Engineer: The target is a CoA-binding protein from Alphaproteobacteria.
Target sequence: MTPRPLDRLLKPQTIAVFGGREARRVIEQCDRMGFAGEIWPVHPKLDEVLGRSCYRSVSDLPQAPDAAFV
Starting binder: SNFPGTFIFRGGSLEVSMKNGRPRVTLEAKDFSKEEKDALIELANAVMESKESVDEIMEKVLSKYSKKAAENIRGFKLILSIIKSLANQ

Computed backbone of the complex, before any changes:
């Protein structure tokens, strides 16, 4: 069967998060739930969020993320 | 303040906010059935208002929808949990 449009939301493998404090909260919740995918913080100035190196902008991401929080 | 934000995904977006002390939910979703959209909107509103766990909220809300729609929308548990955490700050 062809994957449904919702399958990536069921099990996103990559999540981009924007902002400093909000990104921290999203990462914390993902960790509590045992999210096994990659989380890509994006911030114009911070070097890292909770030990994860930040990208400067969306154009620097490895690929289009499965989901983004803005 | 601690307004939840917007989750963007390949086929749409789910924006959540608080206006006048009440949750506001906007869903743009290209490939969702009407039933799936209705269920997700109801869930997003409920997690912003209720003190119950996400699991309890999902069980109550999704029992009103078809088995197929409920199965598809259960995949939003992570996003709904994030919304609930941010909204209860």
């Amino acid at each position: 069967m062809t994957p449904r449009p919702l399958d990536r939301l069921l099990k996103p493998q990559t999540i981009a998060v924007f902002g400093g404090r909000e990104a921290r909260r999203v990462i914390e919740q993902c960790d509590r739930m045992g999210f096994a995918g990659e989380i890509w913080p994006v911030h114009p100035k911070l070097d890292e969020v909770l030990g994860r190196s930040c990208y400067r902008s969306v154009s620097d991401l490895p690929q289009a993320p499965d989901a983004a929080f803005v | 303040s601690n307004f939840p934000g917007t989750f963007i995904f390949r086929g749409g977006s789910l924006e959540v906010s608080m206006k006048n002390g009440r949750p506001r939910v906007t869903l743009e979703a290209k490939d969702f059935s009407k039933e799936e959209k209705d269920a997700l909107i109801e869930l997003a509103n409920a997690v912003m208002e209720s003190k119950e766990s996400v699991d309890e909220i999902m069980e109550k809300v999704l029992s009103k929808y078809s088995k197929k729609a409920a199965e598809n929308i259960r995949g939003f548990k992570l996003i709904l949990s994030i919304i609930k955490s941010l909204a209860n700050q």

Analyst: Structures and binding effects alike are calculated here; none has been measured.

Engineer: Trial 1 takes the starting binder as the running best and makes two substitutions, F32M and L86W. The binder's F32, in a loop, rests against the target's L6. Its L86, on helix 4, touches the target's R25 and F69. Is the F32M/L86W variant a stronger or weaker binder than the running best, by prediction?

Analyst: Weaker, as modelled, so neither substitution is kept. M32 has only a slight touch on target L6, and W86 keeps F69 but loses R25. Perhaps methionine, lacking an aromatic ring, covers L6 less well, though the pair can't be separated.

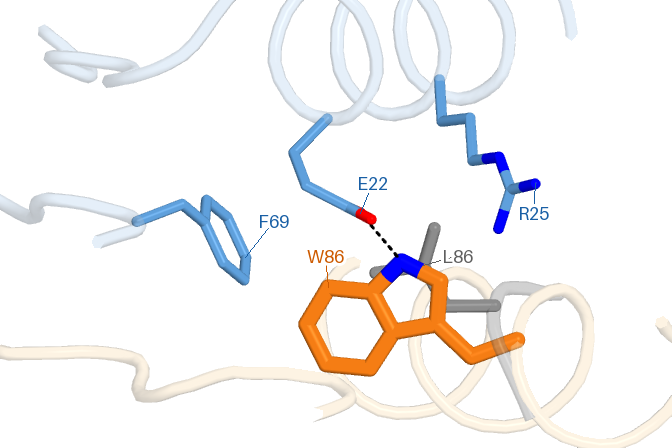
Close-up of L86W, with the old side chain in gray, the new one in orange and target residues E22, R25 and F69 in blue. The close-ups each come from a single predicted structure, whose polar contacts are dashed; some don't hold up in repeat predictions, and the text doesn't count them.

Engineer: Trial 2 is P4S with S81A. P4, on strand 1, has no lasting contact with the target. S81, on helix 4, sits against the target's Q29 and M33. Tell me what the pair is predicted to do to affinity for the target.

Analyst: It raises it, in the model, and both substitutions carry forward. Oddly, the contacts don't show why: S4 still touches nothing on the target, and A81 has a lighter hold on Q29 and M33 than the serine had.

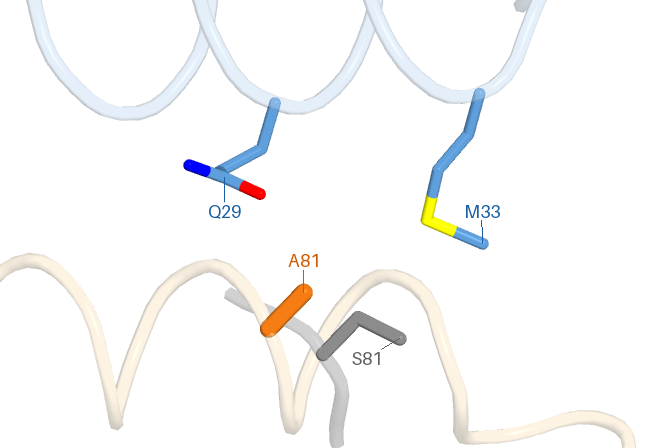
Close-up of S81A, with target residues Q29 and M33.

Engineer: Trial 3 combines K68S and F76E. K68, on helix 3, is clear of the target, while F76, in a loop, lies against the target's L9. Is this variant predicted to strengthen or weaken binding?

Analyst: Neither; predicted binding stays about the same, and the running best stands. E76 moves its contact to target L10. The binder's F9 also picks up L10, and its D31 picks up L9, which may make up for the lost aromatic ring.

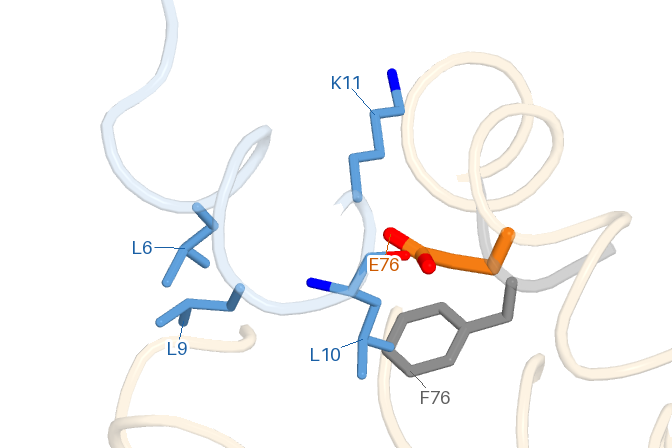
Close-up of F76E, with target residues L6, L9, L10 and K11.

Engineer: Trial 4 is F9V plus K77W. F9, on strand 1, covers the target's L9; K77, on helix 4, lies along the target's M33. Stronger or weaker than the running best, by prediction?

Analyst: Weaker, by computation, and neither is kept. V9 loses L9 and only grazes target D66 and A67, while W77 finds no lasting contact. The whole pose shifts, and the binder's L86 comes away from target F69. Valine is probably too small to cover what phenylalanine did, but the tryptophan may share the blame.

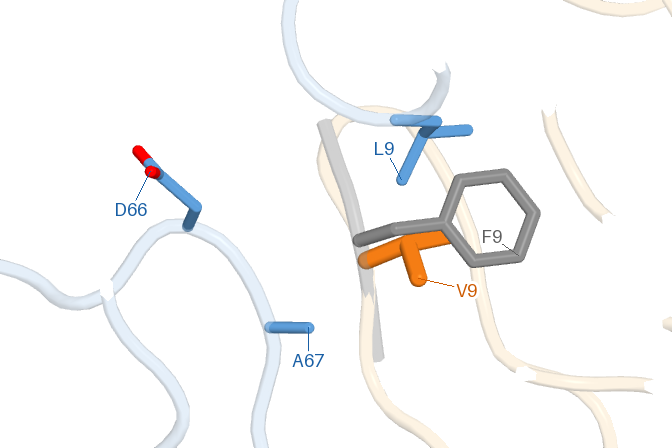
Close-up of F9V, with target residues L9, D66 and A67.

Engineer: Trial 5 is R10A with L78Y. R10, in a loop, has a slight touch on the target's D66. L78, on helix 4, sits among the target's Q29, C30 and M33. What is the expected effect on affinity?

Analyst: The model lowers it, and the running best stays put. A10 grazes target P5, R8 and D66. Y78 holds M33 and gains F35, but gives up Q29 and C30. A larger, more polar side chain may suit this greasy spot less well than leucine, though losing the arginine's charge could matter too.

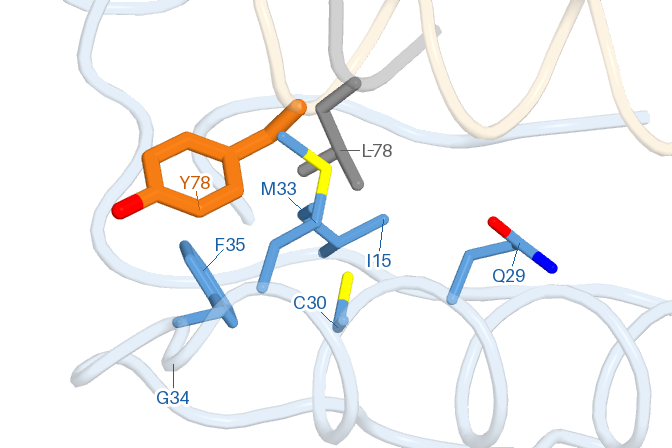
Close-up of L78Y, with target residues I15, Q29, C30, M33, G34 and F35.

Engineer: Trial 6 returns to two earlier positions with F32L and L86R. F32 still rests on the target's L6, and L86 now touches the target's E22, R25 and F69. Is the variant predicted to strengthen or weaken binding?

Analyst: Predicted to weaken it, so both are dropped. L32 makes only slight touches on target L6 and L9. R86 gains a salt bridge with E22 but loses F69, and it sits close to R25, whose matching positive charge may cancel some of the benefit.

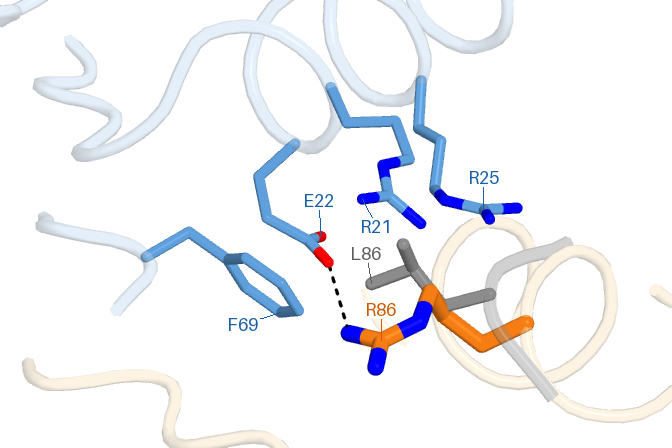
Close-up of L86R, with target residues R21, E22, R25 and F69.

Engineer: Trial 7 has four substitutions: F76L, K77V, I79P and S85D. F76 lies on the target's L9, K77 on M33 and S85 on Q29; I79 has no lasting target contact. The last three are on helix 4. Is the result a stronger or weaker predicted binder?

Analyst: Neither, about on par in the model, and nothing is carried forward. L76 and V77 keep their predecessors' contacts, P79 touches nothing, and D85 keeps Q29 while adding a salt bridge with target R25. Proline tends to disturb helices, which may offset that new bridge.

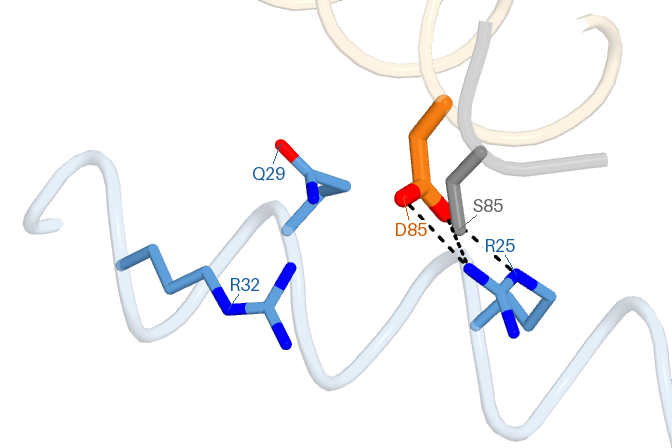
Close-up of S85D, with target residues R25, Q29 and R32.

Engineer: Trial 8 is G5F, K51G, K68Q and F76E. G5, on strand 1, just grazes the target's F69 and V70. K51 and K68 are clear of the target, and F76 lies on L9. Tell me the predicted effect on affinity.

Analyst: It is raised, according to the model, and all four carry forward. F5 now lies against target F69, and E76 keeps L9. The pose shifts: the binder's F7 gains L9, A67 and A68, though L86 loses F69. The added aromatic surface on strand 1 is a likely contributor, but no variant isolates it.

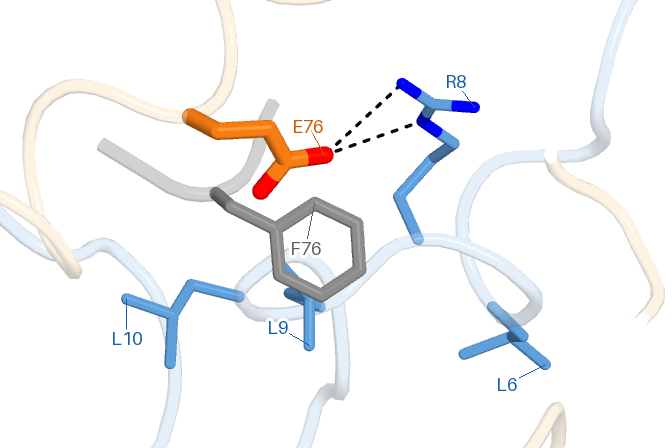
Close-up of F76E, with target residues L6, R8, L9 and L10.

Engineer: Trial 9 is D38K with L40I, both on helix 1. D38 doesn't reach the target; L40 has a light touch on the target's L9. Does the model expect stronger or weaker binding?

Analyst: Weaker binding is predicted, and the running best is unchanged. K38 touches nothing on the target, and I40 loses L9. The binder's Q89 gains a hydrogen bond to target R21, so the contacts alone don't account for the drop.

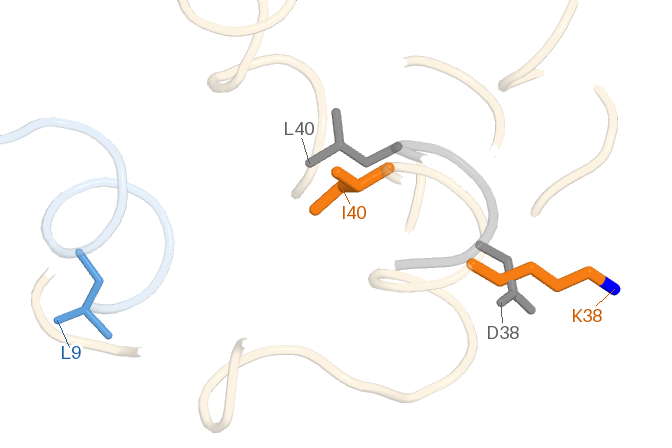
Close-up of L40I and D38K, with target residue L9.

Engineer: Trial 10 keeps L40I but pairs it with N72D. L40 grazes the target's L9, and N72, on helix 3, has no lasting target contact. Is this one a stronger or weaker predicted binder than the running best?

Analyst: Weaker, in the model, so neither is adopted. D72 forms a salt bridge with target R4, as opposite charges would suggest, while I40 only grazes L6. The contacts look improved, so they don't explain the result. L40I has now been in two weaker pairs, which is suggestive but not proof.

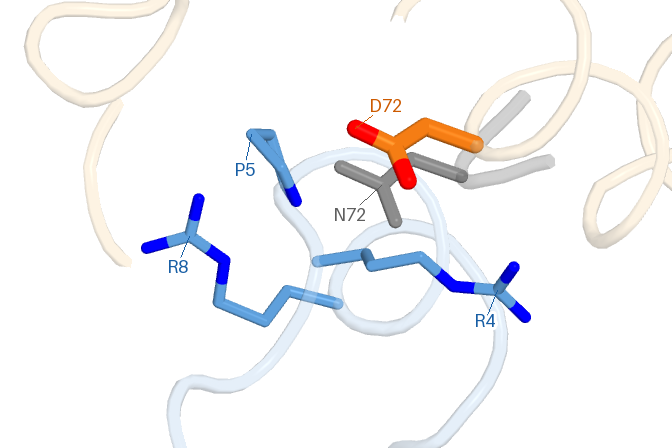
Close-up of N72D, with target residues R4, P5 and R8.

Engineer: Trial 11 tries N72D again, now with L80K. Neither N72 nor L80, on helix 4, has a lasting contact with the target. What happens to predicted affinity?

Analyst: It falls by a large margin, and both are rejected. D72 again bridges to target R4 but sits near the like-charged D7, and K80 reaches M33. The pose shifts, costing the binder's F7 and E76 their hold on L9, and K77 its hold on M33. L80 may help pack the binder's own core, where a charge would be unwelcome.

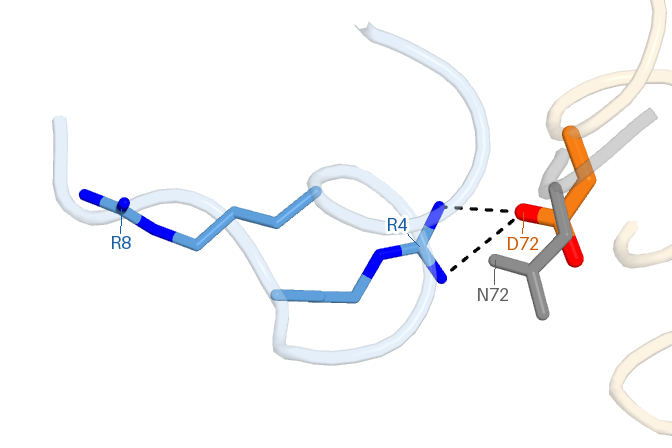
Close-up of N72D, with target residues R4 and R8.

Engineer: Trial 12 pairs L80K with Q68S. Neither Q68, on helix 3, nor L80 touches the target lastingly. Is binding predicted to strengthen or weaken?

Analyst: Predicted to weaken greatly, so the running best holds. The model can't place this variant on the target reliably, which leaves no new contacts to describe. A lysine disrupting the binder's core would again fit, as an inference.

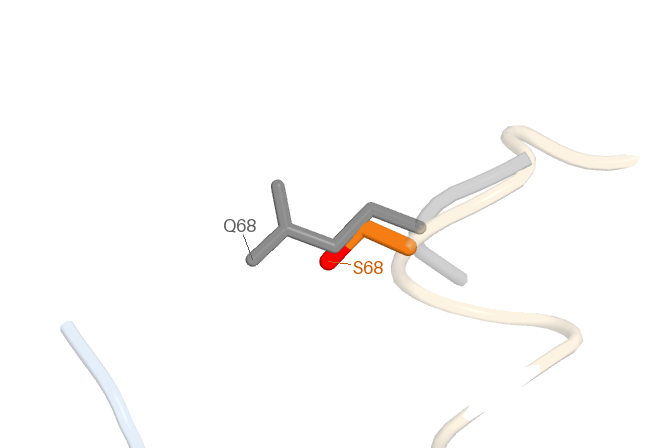
Close-up of Q68S, with the variant laid onto the earlier design's pose and no target residue near enough to draw.

Engineer: Trial 13 is S33D, K77V, L78I and A81Y. S33, in a loop, is clear of the target. K77 touches the target's M33; L78 touches L10, Q29, C30, M33 and F35; A81 grazes Q29, R32 and M33. Stronger or weaker, by prediction?

Analyst: Far weaker, as computed, and none is kept. D33 touches nothing, V77 moves to target L10, I78 holds P12, C30 and M33, and Y81 presses on Q29 and M33. The pose shifts, with the binder's E76 losing L9 and its I79 losing F69. Bulky tyrosine in place of small alanine may force helix 4 out of position, but four changes came together.

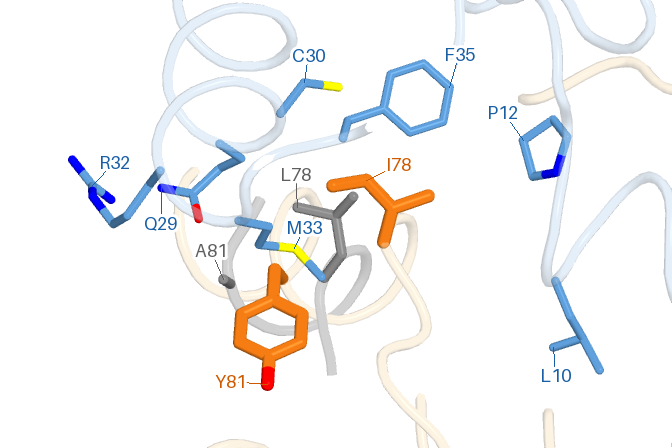
Close-up of L78I and A81Y, with target residues L10, P12, Q29, C30, R32, M33 and F35.

Engineer: Trial 14 is A69I with N72D, both on helix 3, and neither old residue has a lasting target contact. What does the model say about affinity?

Analyst: It goes up, by prediction, and both carry forward. D72 forms its salt bridge with target R4, while I69 stays off the target. The binder's F9 and R10 gain R8, and D31 gains P5; E76 loses L9 and L78 loses Q29. The charge pairing may help here, although it didn't rescue the two earlier pairs.

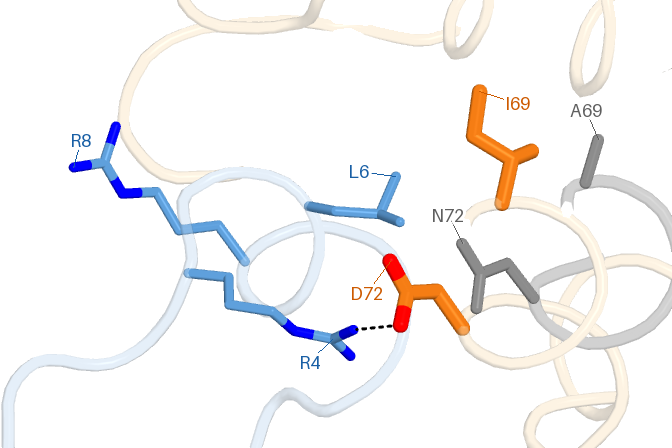
Close-up of N72D and A69I, with target residues R4, L6 and R8.

Engineer: Trial 15 is L78V and I82T, on helix 4. L78 touches the target's C30, M33 and F35; I82 touches V26, Q29 and F69. Is the variant predicted to strengthen or weaken binding?

Analyst: Predicted to weaken it, so the running best stays. V78 gives up target F35 but gains Q29, and T82 swaps Q29 and F69 for R25. The binder's E76 also loses a salt bridge with K11. Both new side chains are smaller, and threonine is more polar, so greasy contact is probably lost.

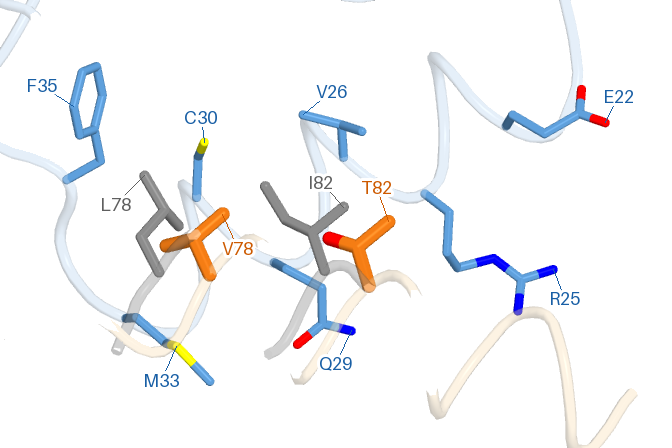
Close-up of L78V and I82T, with target residues E22, R25, V26, Q29, C30, M33 and F35.

Engineer: Trial 16 is N2E with I8M. N2, in a loop, grazes the target's R21. I8, on strand 1, shares a backbone-to-backbone hydrogen bond with the target's A68. Is it a stronger or weaker predicted binder?

Analyst: Neither, roughly level in the model, and neither is carried forward. E2 loses its light touch, but M8 keeps the bond to A68. That bond belongs to the backbone, which may be why the side chain matters little.

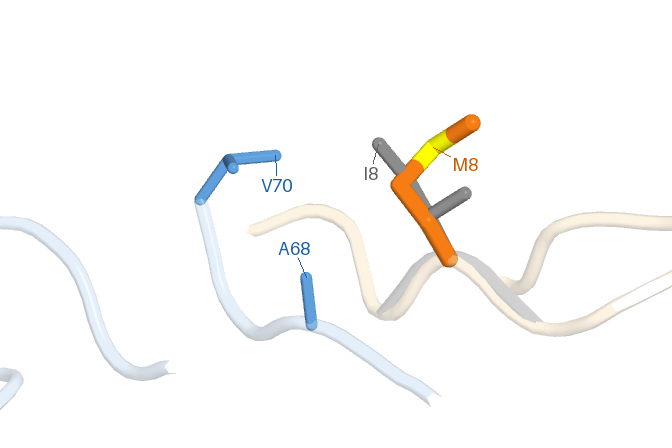
Close-up of I8M, with target residues A68 and V70.

Engineer: Trial 17 is V16A, on strand 2, with K34E, on helix 1. Neither old residue contacts the target. Tell me the predicted effect on affinity.

Analyst: The model raises it, and both carry forward. A16 and E34 still touch nothing on the target. Elsewhere, the binder's R10 gains a backbone hydrogen bond and a salt bridge with target D66, while F7 loses A68 and D31 loses a salt bridge with R8. The R10 pairing may explain the gain, but how these distant changes bring it about isn't clear.

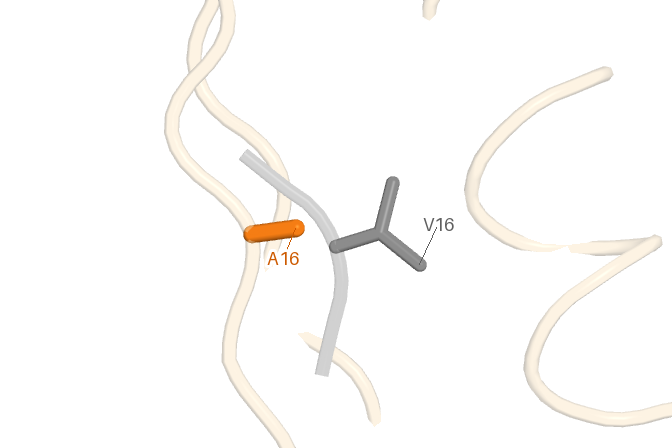
Close-up of V16A, with no target residue near enough to draw.

Engineer: Which design is the overall best, then?

Analyst: The one from trial 17, predicted to bind far more strongly than the start. It carries P4S, G5F, V16A, K34E, K51G, K68Q, A69I, N72D, F76E and S81A.
Final binder: SNFSFTFIFRGGSLEASMKNGRPRVTLEAKDFSEEEKDALIELANAVMESGESVDEIMEKVLSKYSKQIAEDIRGEKLILAIIKSLANQ

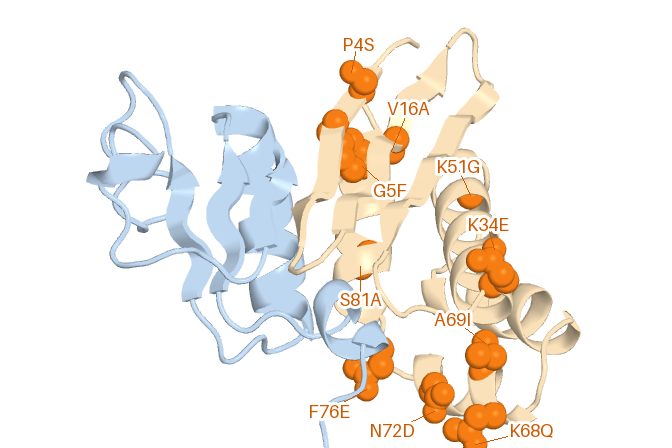
The whole final complex, with the target in pale blue, the binder in pale orange and the side chains that differ from the start as orange spheres.

Engineer: What does this target want from a binder?

Analyst: The predictions favor two greasy surfaces with charges placed around them. On strand 1, the binder's F5, F7 and F9 cover target L9, A67 and F69, while the backbones of T6 and I8 pair with V70 and A68. On helix 4, L78, I82 and L86 line target V26, C30, M33 and F69. Every replacement tried at those three helix positions landed in a weaker variant, as did those at F32 and L40, which meet L6 and L9. Each had company, so the case for keeping these residues is strong but not proven.

Position 81 seems to want something small: alanine came with a gain, tyrosine with a large loss. Position 76 is more forgiving, since leucine and glutamate both appeared in variants that held level, and glutamate in one that improved.

For charge, the predictions favor acids facing the target's arginines, such as D72 with R4, and a base facing an acid, such as R10 with D66. A salt bridge alone isn't enough, though: D72 also appeared in two weaker variants, and D85's bridge to R25 brought no net gain.

As for what to avoid, L80K stands out, present in two large predicted losses despite L80 having no lasting target contact. Residues that never touch the target still deserve care.